# Minibinder design against a bacterial VRR-NUC domain-containing protein

The target was a bacterial VRR-NUC domain-containing protein, and the sequence used may represent one domain of it. The site combined a largely hydrophobic patch of strand and loop residues with one face of a neighbouring helix.

Target sequence: MTPEGKVKKQVKKILDDIGAYHFSPMTAGFGRSGVPDIIACVKGKFIGIECKAGKNEPTLLQKHNMKLINQSGGLSIVVNESNIEALLTLVKEI

Starting design, a 91-residue minibinder: GSKSKSSDDDDDDEDISKFSKEELEELVEANKIIYEAAKAHAKAAKEKVKKKKNGKGAKKKLEKVKKDAKKMIETTKANYERSEALVKKVS

Backbone model:
């Protein structure tokens, strides 16, 4: 399992534990479209979650898509091993 | 015309114009997926509120979810359509 896959699994567990609807958007087999790894619905909020390993940064496309999600009334967040606790806080505070 | 060329105007939508044709095609795919996700999210959000519709304020809560979902769908649809138009323009 890749390090990013481990982060994604942890995020999915958090979402499952709070009962949030979530899914991983299907890409056309490219995976480089910059779409968030997970889309979640928490208390009616559209949340895009990008899972990264370590200090890896979102790509330019990922950053652009996160900006569009924010501008559309959703939330976007980058999660890695060091800040996954912040996701817990975010979902409780909505 | 003017000063430092009009192309220097700071327009928030111009992030897309700095992408290569290949990157724009990837952006079109991403915007399509996000638009479809907004529709899936809207369905899930409405279903969750409908399951609670015997509670006080359920009708207002459903209307707020519908309004927020509509904005999300319309905005993401517009982003998708704009990105498609840009790819066609550079093709």
């Amino acid at each position: 399992m890749t390090p990013e896959g481990k982060v994604k699994k942890q995020v999915k567990k958090i979402l499952d534990d709070i009962g949030a609807y979530h899914f991983s958007p299907m890409t056309a087999g490219f995976g480089r479209s910059g779409v968030p790894d997970i889309i979640a619905c928490v208390k009616g909020k559209f949340i895009g979650i990008e899972c990264k390993a370590g200090k890896n940064e979102p790509t330019l496309l990922q950053k652009h898509n996160m900006k569009l999600i924010n501008q559309s009334g959703g939330l976007s967040i980058v999660v890695n091993e060091s800040n996954i606790e912040a996701l817990l806080t975010l979902v409780k505070e909505i | 015309g003017s000063k430092s060329k009009s192309s220097d105007d700071d327009d928030d939508d111009e992030d897309i114009s700095k992408f290569s044709k290949e990157e724009l095609e990837e952006l079109v795919e991403a915007n399509k997926i996000i638009y479809e996700a907004a529709k899936a999210h809207a369905k899930a959000a409405k279903e969750k509120v409908k399951k609670k519709k015997n509670g006080k304020g359920a009708k207002k809560k459903l209307e707020k979810v519908k309004k927020d979902a509509k904005k999300m769908i319309e905005t993401t649809k517009a982003n998708y359509e704009r990105s498609e138009a840009l790819v066609k323009k550079v093709s």

In the starting design, binder helix 2 supplied most of the interface. Its I33, I34, A37, H41 and A44 lay across a surface that included target Y21, F23, V35, I39, C41 and F46. Binder D15, I16, F19, E26 and L27 met the target helix around L61, H64 and K67. From binder helix 3, M72, T75 and N79 reached target F46, L68 and S72.

All structures and outcomes here were computed, with each effect judged by how a structure prediction model rated the interface and nothing measured in the lab. Each round made one or more replacements in the template, meaning the best design up to that point.

Round 1. A37G, in binder helix 2, was predicted to impair binding. The alanine methyl group had nestled among target F23, I39 and F46, whereas glycine only grazed the two aromatic rings and no longer reached I39. Removing the methyl probably left a hydrophobic gap, and glycine may also have loosened the helix. The starting design remained the template.

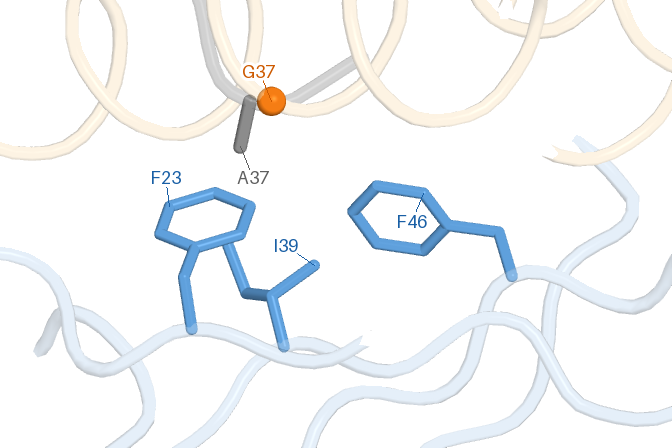
Binder replacement A37G beside target F23, I39 and F46, with the old side chain in gray, the new one in orange and target residues in blue. Only one of the repeated predictions is pictured each time, with dashes for its possible hydrogen bonds; the text counts only contacts that most of the models share.

Round 2. K18W, in the loop after binder helix 1, scored far below the template. The lysine had made no lasting contact with the target, and the tryptophan variant could not be placed on the target reliably. The contacts did not explain this result, and K18 was kept.

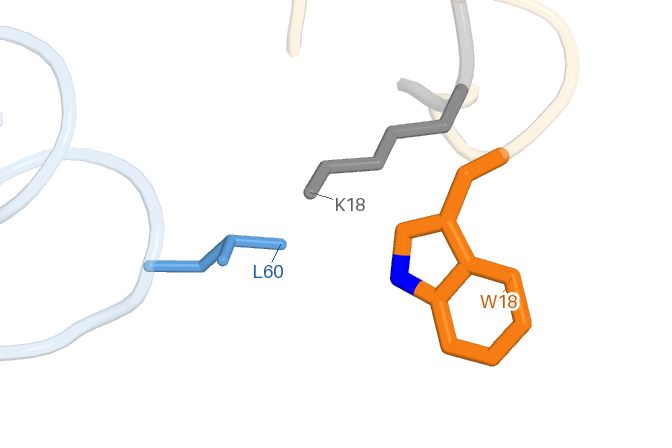
Binder replacement K18W near target L60, with the variant overlaid on the template's pose.

Round 3. E23M and E26M in helix 2, together with T76N in helix 3, underperformed by a wide margin in silico. Binder E26 had rested against target L61, while E23 only brushed that leucine and T76 only brushed target S72. Methionine might seem a natural partner for leucine, but no dependable complex emerged. Losing two surface charges or altering helix 3 could have been responsible. The effects could not be separated, and all three replacements were dropped.

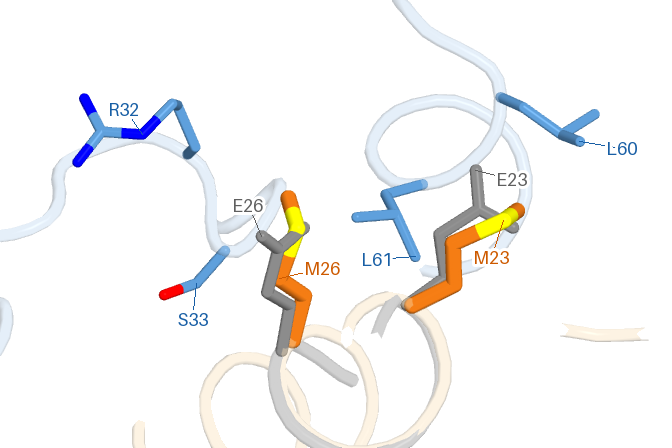
Binder replacements E26M and E23M, superimposed on the template's pose, with target R32, S33, L60 and L61.

Round 4. E29Y and A44F in helix 2, with M72Y in helix 3, were computed to be unfavorable. Binder position 29 traded a hydrogen bond to the backbone of target A28 for one to that of M26, and also touched V35. Binder F44 kept target Y21 and added C41, while Y72 kept target F46 and S72 and added G73 and G74. Elsewhere, binder I34 reached target F46 and binder N79 bonded to target S72. However, binder A30 left target S33, and binder H41 lost its hydrogen bond to the backbone of target F46. The three large rings may have gained their contacts at the expense of how well helix 2 was seated. None was retained.

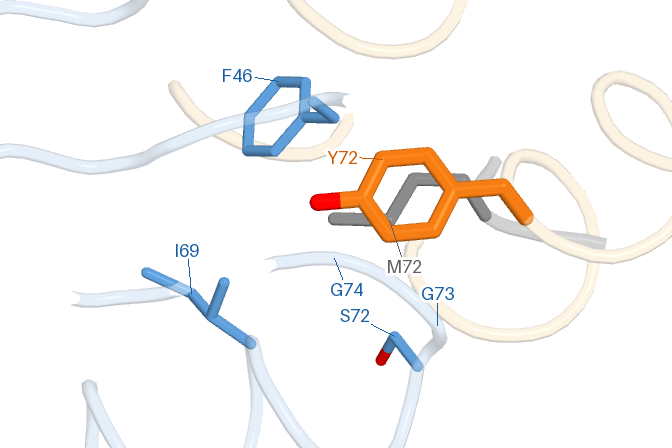
Binder replacement M72Y with target F46, I69, S72, G73 and G74.

Round 5. The variant with I16V in helix 1 and L27R and E29D in helix 2 was expected to be a much weaker binder. In the template, binder I16 leaned on target H64, L27 lay against target L61 and H64, and E29 bonded to the backbone of target A28. The variant had no trustworthy bound position. Putting a charged arginine into a nonpolar contact was a plausible cause, although shortening the other two side chains could also have mattered. The template was unchanged.

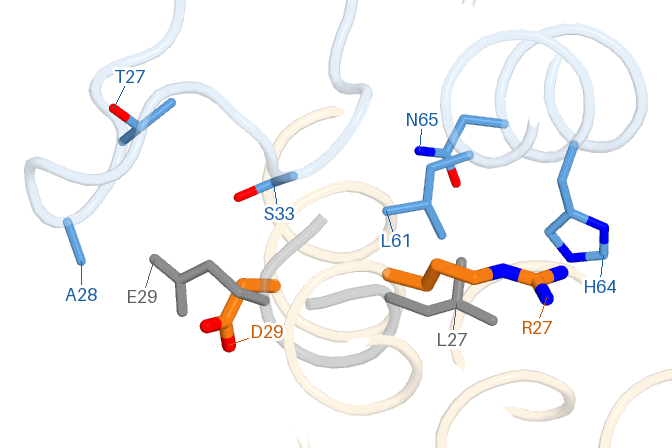
Binder replacements L27R and E29D, overlaid on the template's pose, with target T27, A28, S33, L61, H64 and N65.

Round 6. D15E in helix 1, combined with A30D and K46E in helix 2, scored far below the template. Binder D15 had formed a salt bridge with target K67, A30 had sat against target S33, and K46 had no regular partner. The variant's placement was too uncertain to assign contacts. Aspartate at position 30 may have pushed a charge into a space suited to a methyl group, but this round did not isolate it. The set was discarded.

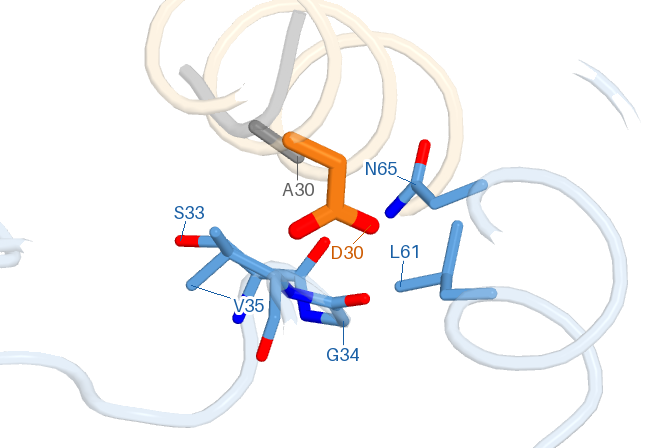
Binder replacement A30D, shown in the template's pose, with target S33, G34, V35, L61 and N65.

Round 7. H41E, in helix 2, was predicted to impair binding severely. The histidine had lain against target C41, K45 and F46 while hydrogen bonding to the backbone of G44 and F46. With glutamate, no convincing complex formed in the prediction. A carboxylate lacks the flat ring and normally cannot donate a hydrogen bond, so it probably suited neither role. H41 stayed.

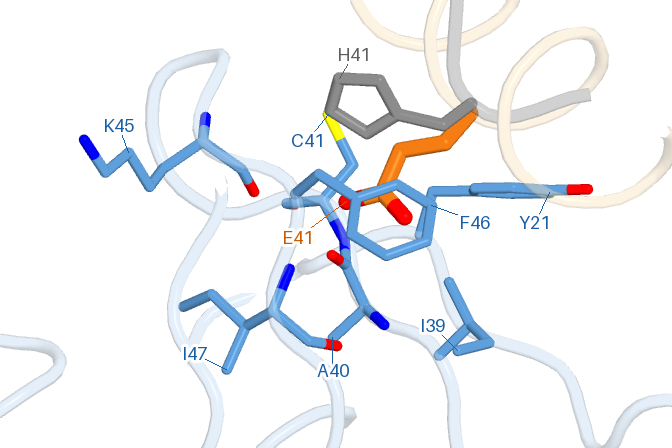
Binder replacement H41E, superimposed on the template's pose, with target residues including Y21, I39, C41, K45 and F46.

Round 8. A37S, in helix 2, was computed to be highly unfavorable. Alanine had fitted against target F23, I39 and F46, and the serine variant found no well-defined position. Its hydroxyl would likely have been buried among nonpolar side chains without a hydrogen bond partner. Taken with the glycine result, this suggested that the pocket needed nonpolar filling and tolerated polarity even less than a gap. A37 was kept.

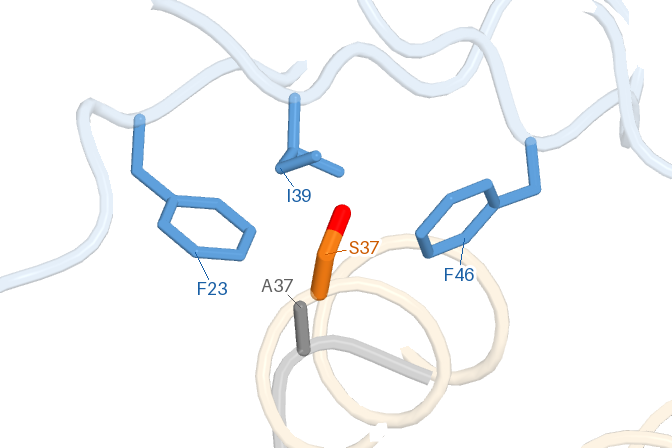
Binder replacement A37S with target F23, I39 and F46, overlaid on the template's pose.

Round 9. H41D, in helix 2, greatly underperformed the template in silico. Histidine's contacts with target C41 and the G44 to F46 segment gave way to an unresolved binding arrangement. Both acidic residues had now fared badly here, which pointed to the negative charge or the missing ring more than to side-chain length. The replacement was not adopted.

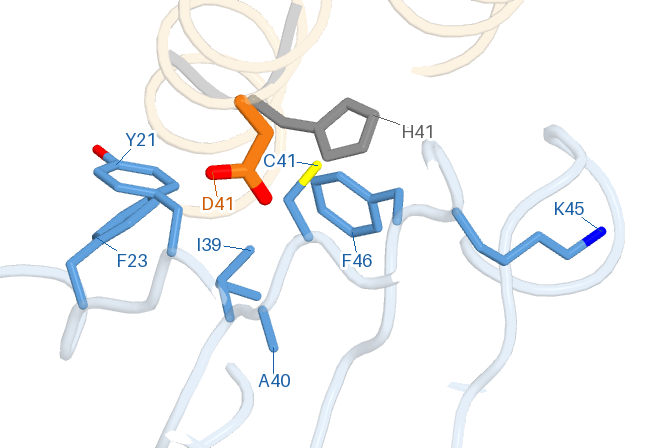
Binder replacement H41D, shown in the template's pose, with target residues including Y21, F23, C41, K45 and F46.

Round 10. T75N, in helix 3, was predicted to improve binding. Threonine had simply touched target S72, at the end of the target helix. Asparagine preserved that contact and added a hydrogen bond to the S72 backbone. Binder N79 also gained a hydrogen bond to target S72, and binder M72 extended to target G73 and G74. Helix ends expose unpaired backbone groups, so the amide probably found a ready partner and helped settle helix 3. This variant became the template.

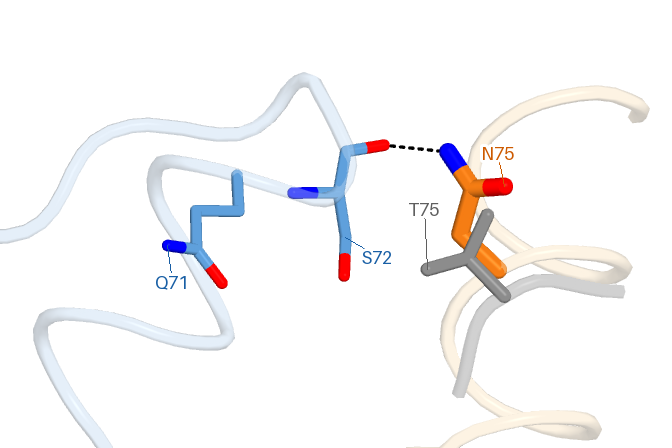
Binder replacement T75N beside target Q71 and S72.

Round 11. F19W in the loop after helix 1, with H41Y and K48Q in helix 2, outperformed the template in silico. Binder W19 stayed against target L61 and H64, without the L60 contact that F19 had in the template. Binder Y41 covered target C41, G44, K45 and F46, keeping the backbone hydrogen bond to G44 but not those to K45 and F46. Binder Q48 bonded to the backbone of target G19 just as lysine had. The salt bridge from binder D15 to target K67 disappeared. Larger aromatic surfaces may have outweighed the lost polar contacts, though no single replacement could be credited. All three were carried forward.

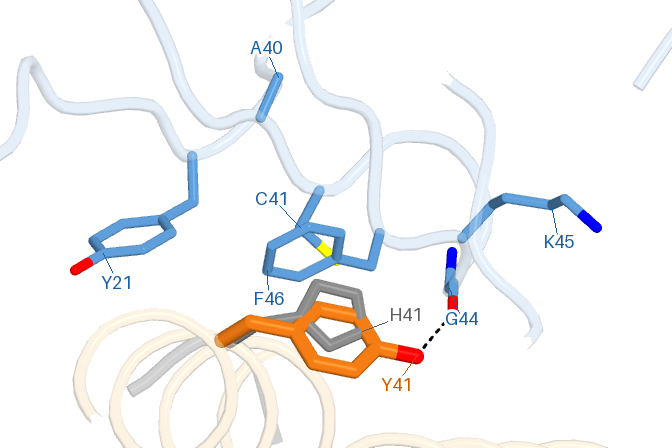
Binder replacement H41Y with target Y21, A40, C41, G44, K45 and F46.

Round 12. D12N, E26Q and M72V, in helices 1, 2 and 3 respectively, gave a design expected to be a stronger binder. Position 12 had no persistent target contact before or after. Binder Q26 settled against target L61, where glutamate had only skimmed S33 and L61. Binder V72 kept target F46 and G73 while giving up S72 and G74. In addition, binder I34 and A38 now reached target F46, and binder E29 met target S33. The smaller valine may have let helix 2 close around F46, but removing two negative charges could also have helped. All three entered the template.

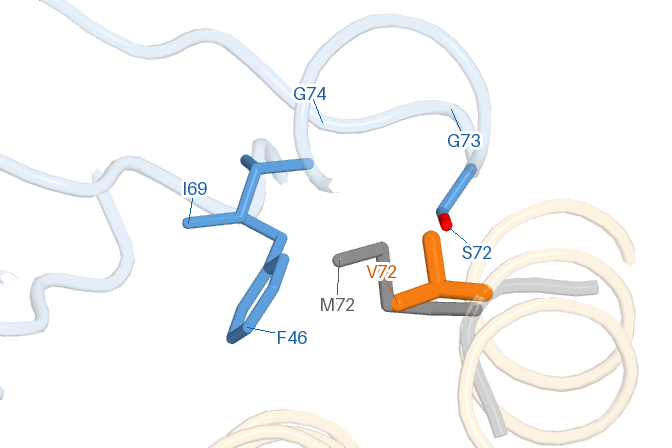
Binder replacement M72V with target F46, I69, S72, G73 and G74.

Round 13. T76D, in helix 3, scored far below the template. Threonine had made only glancing contact with target S72, and the aspartate variant could not be positioned with any certainty. So light a contact did not account for the size of the effect. One possibility was the cost of burying a charge near target F46 and L68. T76 was retained.

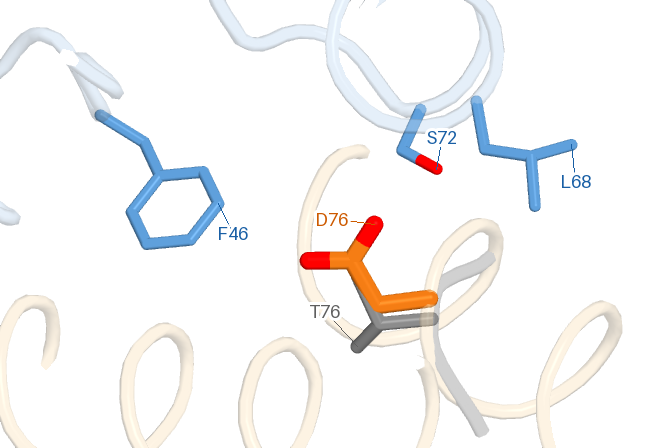
Binder replacement T76D, overlaid on the template's pose, with target F46, L68 and S72.

Round 14. A40I, in helix 2, was computed to be roughly neutral. Isoleucine kept alanine's contact with target F23 and added Y21. Meanwhile, binder E29 and A30 lost target S33, and binder I33 lost target P25. The local gain seemed to be offset by losses earlier in the same helix, and the template kept A40.

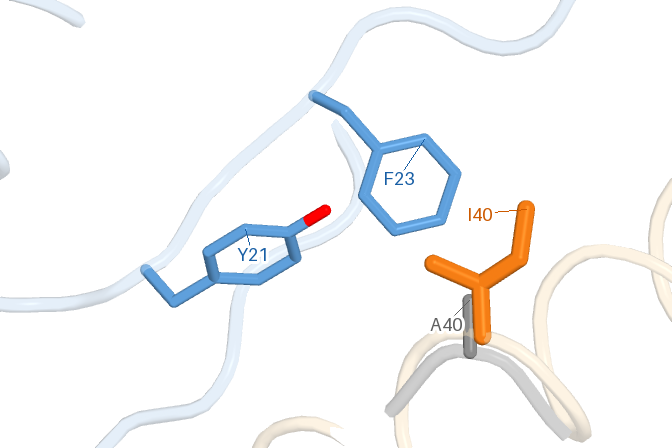
Binder replacement A40I beside target Y21 and F23.

Round 15. Q26L, Y41H and A45I, all in helix 2, were predicted to impair binding sharply. Binder Q26 had contacted target L61, Y41 had covered target C41 and G44 to F46, and A45 had just reached target C41 and G44. No reliable complex was obtained. Histidine at position 41 had supported a defined interface in earlier templates, so that reversal alone seemed an incomplete explanation. Crowding by the branched isoleucine or the loss of polarity at position 26 may have contributed. None was kept.

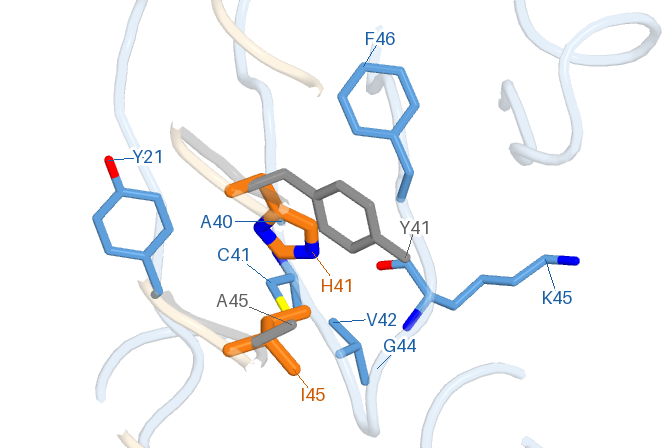
Binder replacements Y41H and A45I, superimposed on the template's pose, with target residues including Y21, C41, G44, K45 and F46.

Round 16. A38V, in helix 2, underperformed heavily in silico. Valine still touched target F46, as alanine had, but binder I34 lost its own contact with that ring. The extra bulk may have held the helix away from F46, and valine is also less suited to helices than alanine. The modest change in contacts only partly explained so large an effect. A38 stayed.

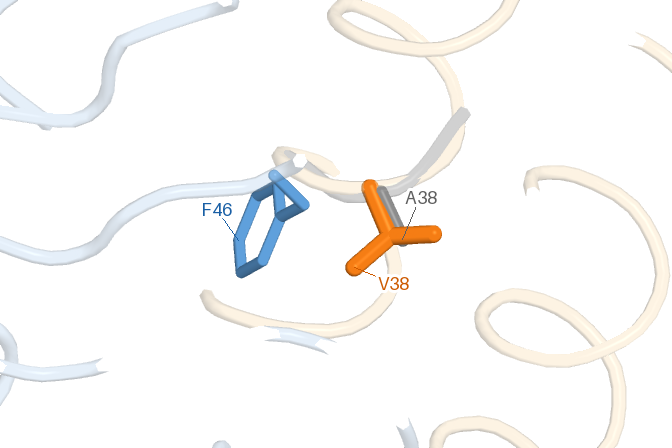
Binder replacement A38V beside target F46.

Round 17. D15E, in helix 1, scored above the template. Aspartate had no stable target contact in this background, whereas glutamate formed a salt bridge with target K67 and a hydrogen bond to H64. Binder N12 also gained hydrogen bonds to target K67 and Q71, and binder D8 came against Q71. The extra methylene probably supplied the reach to draw helix 1 alongside the target helix. This made D15E an unlikely cause of the round 6 result, although the template had changed since then. The replacement was kept.

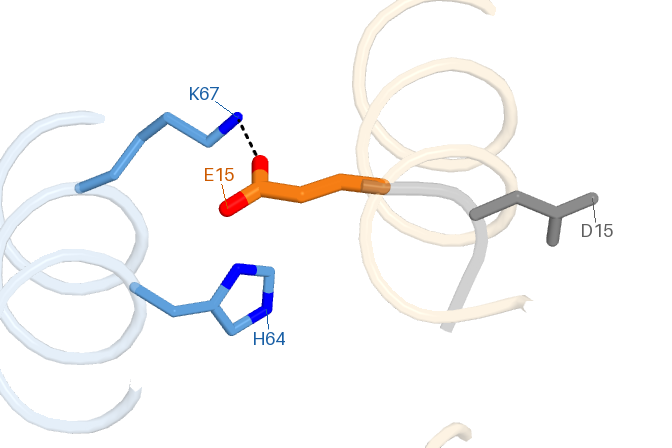
Binder replacement D15E with target H64 and K67.

The best design overall came from round 17 and carried D12N, D15E, F19W, E26Q, H41Y, K48Q, M72V and T75N. It was expected to be a much stronger binder than the starting design, and its interface was predicted with confidence.

Final design: GSKSKSSDDDDNDEEISKWSKEELEQLVEANKIIYEAAKAYAKAAKEQVKKKKNGKGAKKKLEKVKKDAKKVIENTKANYERSEALVKKVS

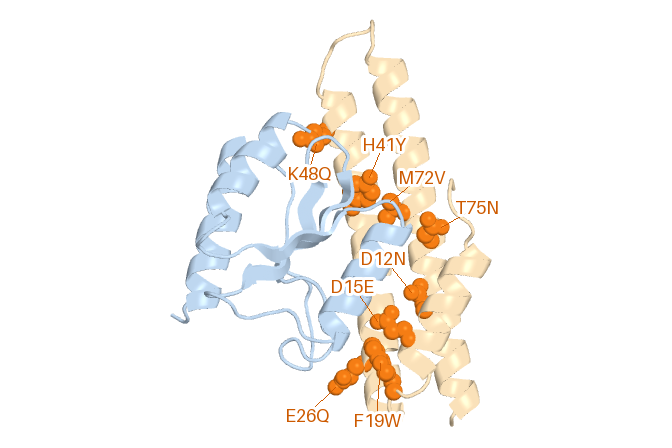
The whole final complex, with the target in pale blue, the binder in pale orange and the side chains that differ from the start as orange spheres.

The predictions favored a binder whose helix 2 fitted closely over the target's hydrophobic patch. Binder I33 and I34 supplied branched nonpolar side chains around target V35, while A37 and A38 supplied small ones against target F46. Position 41 suited a ring able to hydrogen bond to the backbone of target G44, with tyrosine present in the best design. Position 40 accepted either alanine or isoleucine. Binder I16, W19 and L27 together covered target L61 and H64, and binder V72 flanked target F46, although these four positions were only varied alongside others.

Around that core, the predictions favored polar side chains with the reach to find a partner: glutamate at binder position 15 for target H64 and K67, and asparagine at 75 for the backbone of target S72, supported by binder N12 and N79. They disfavored acidic residues at binder positions 41 and 76, glycine or serine at 37, valine at 38 and tryptophan at 18. Charges at 27 and 30 and added bulk at 45 also appeared in poorly rated designs, but only in combination with other replacements.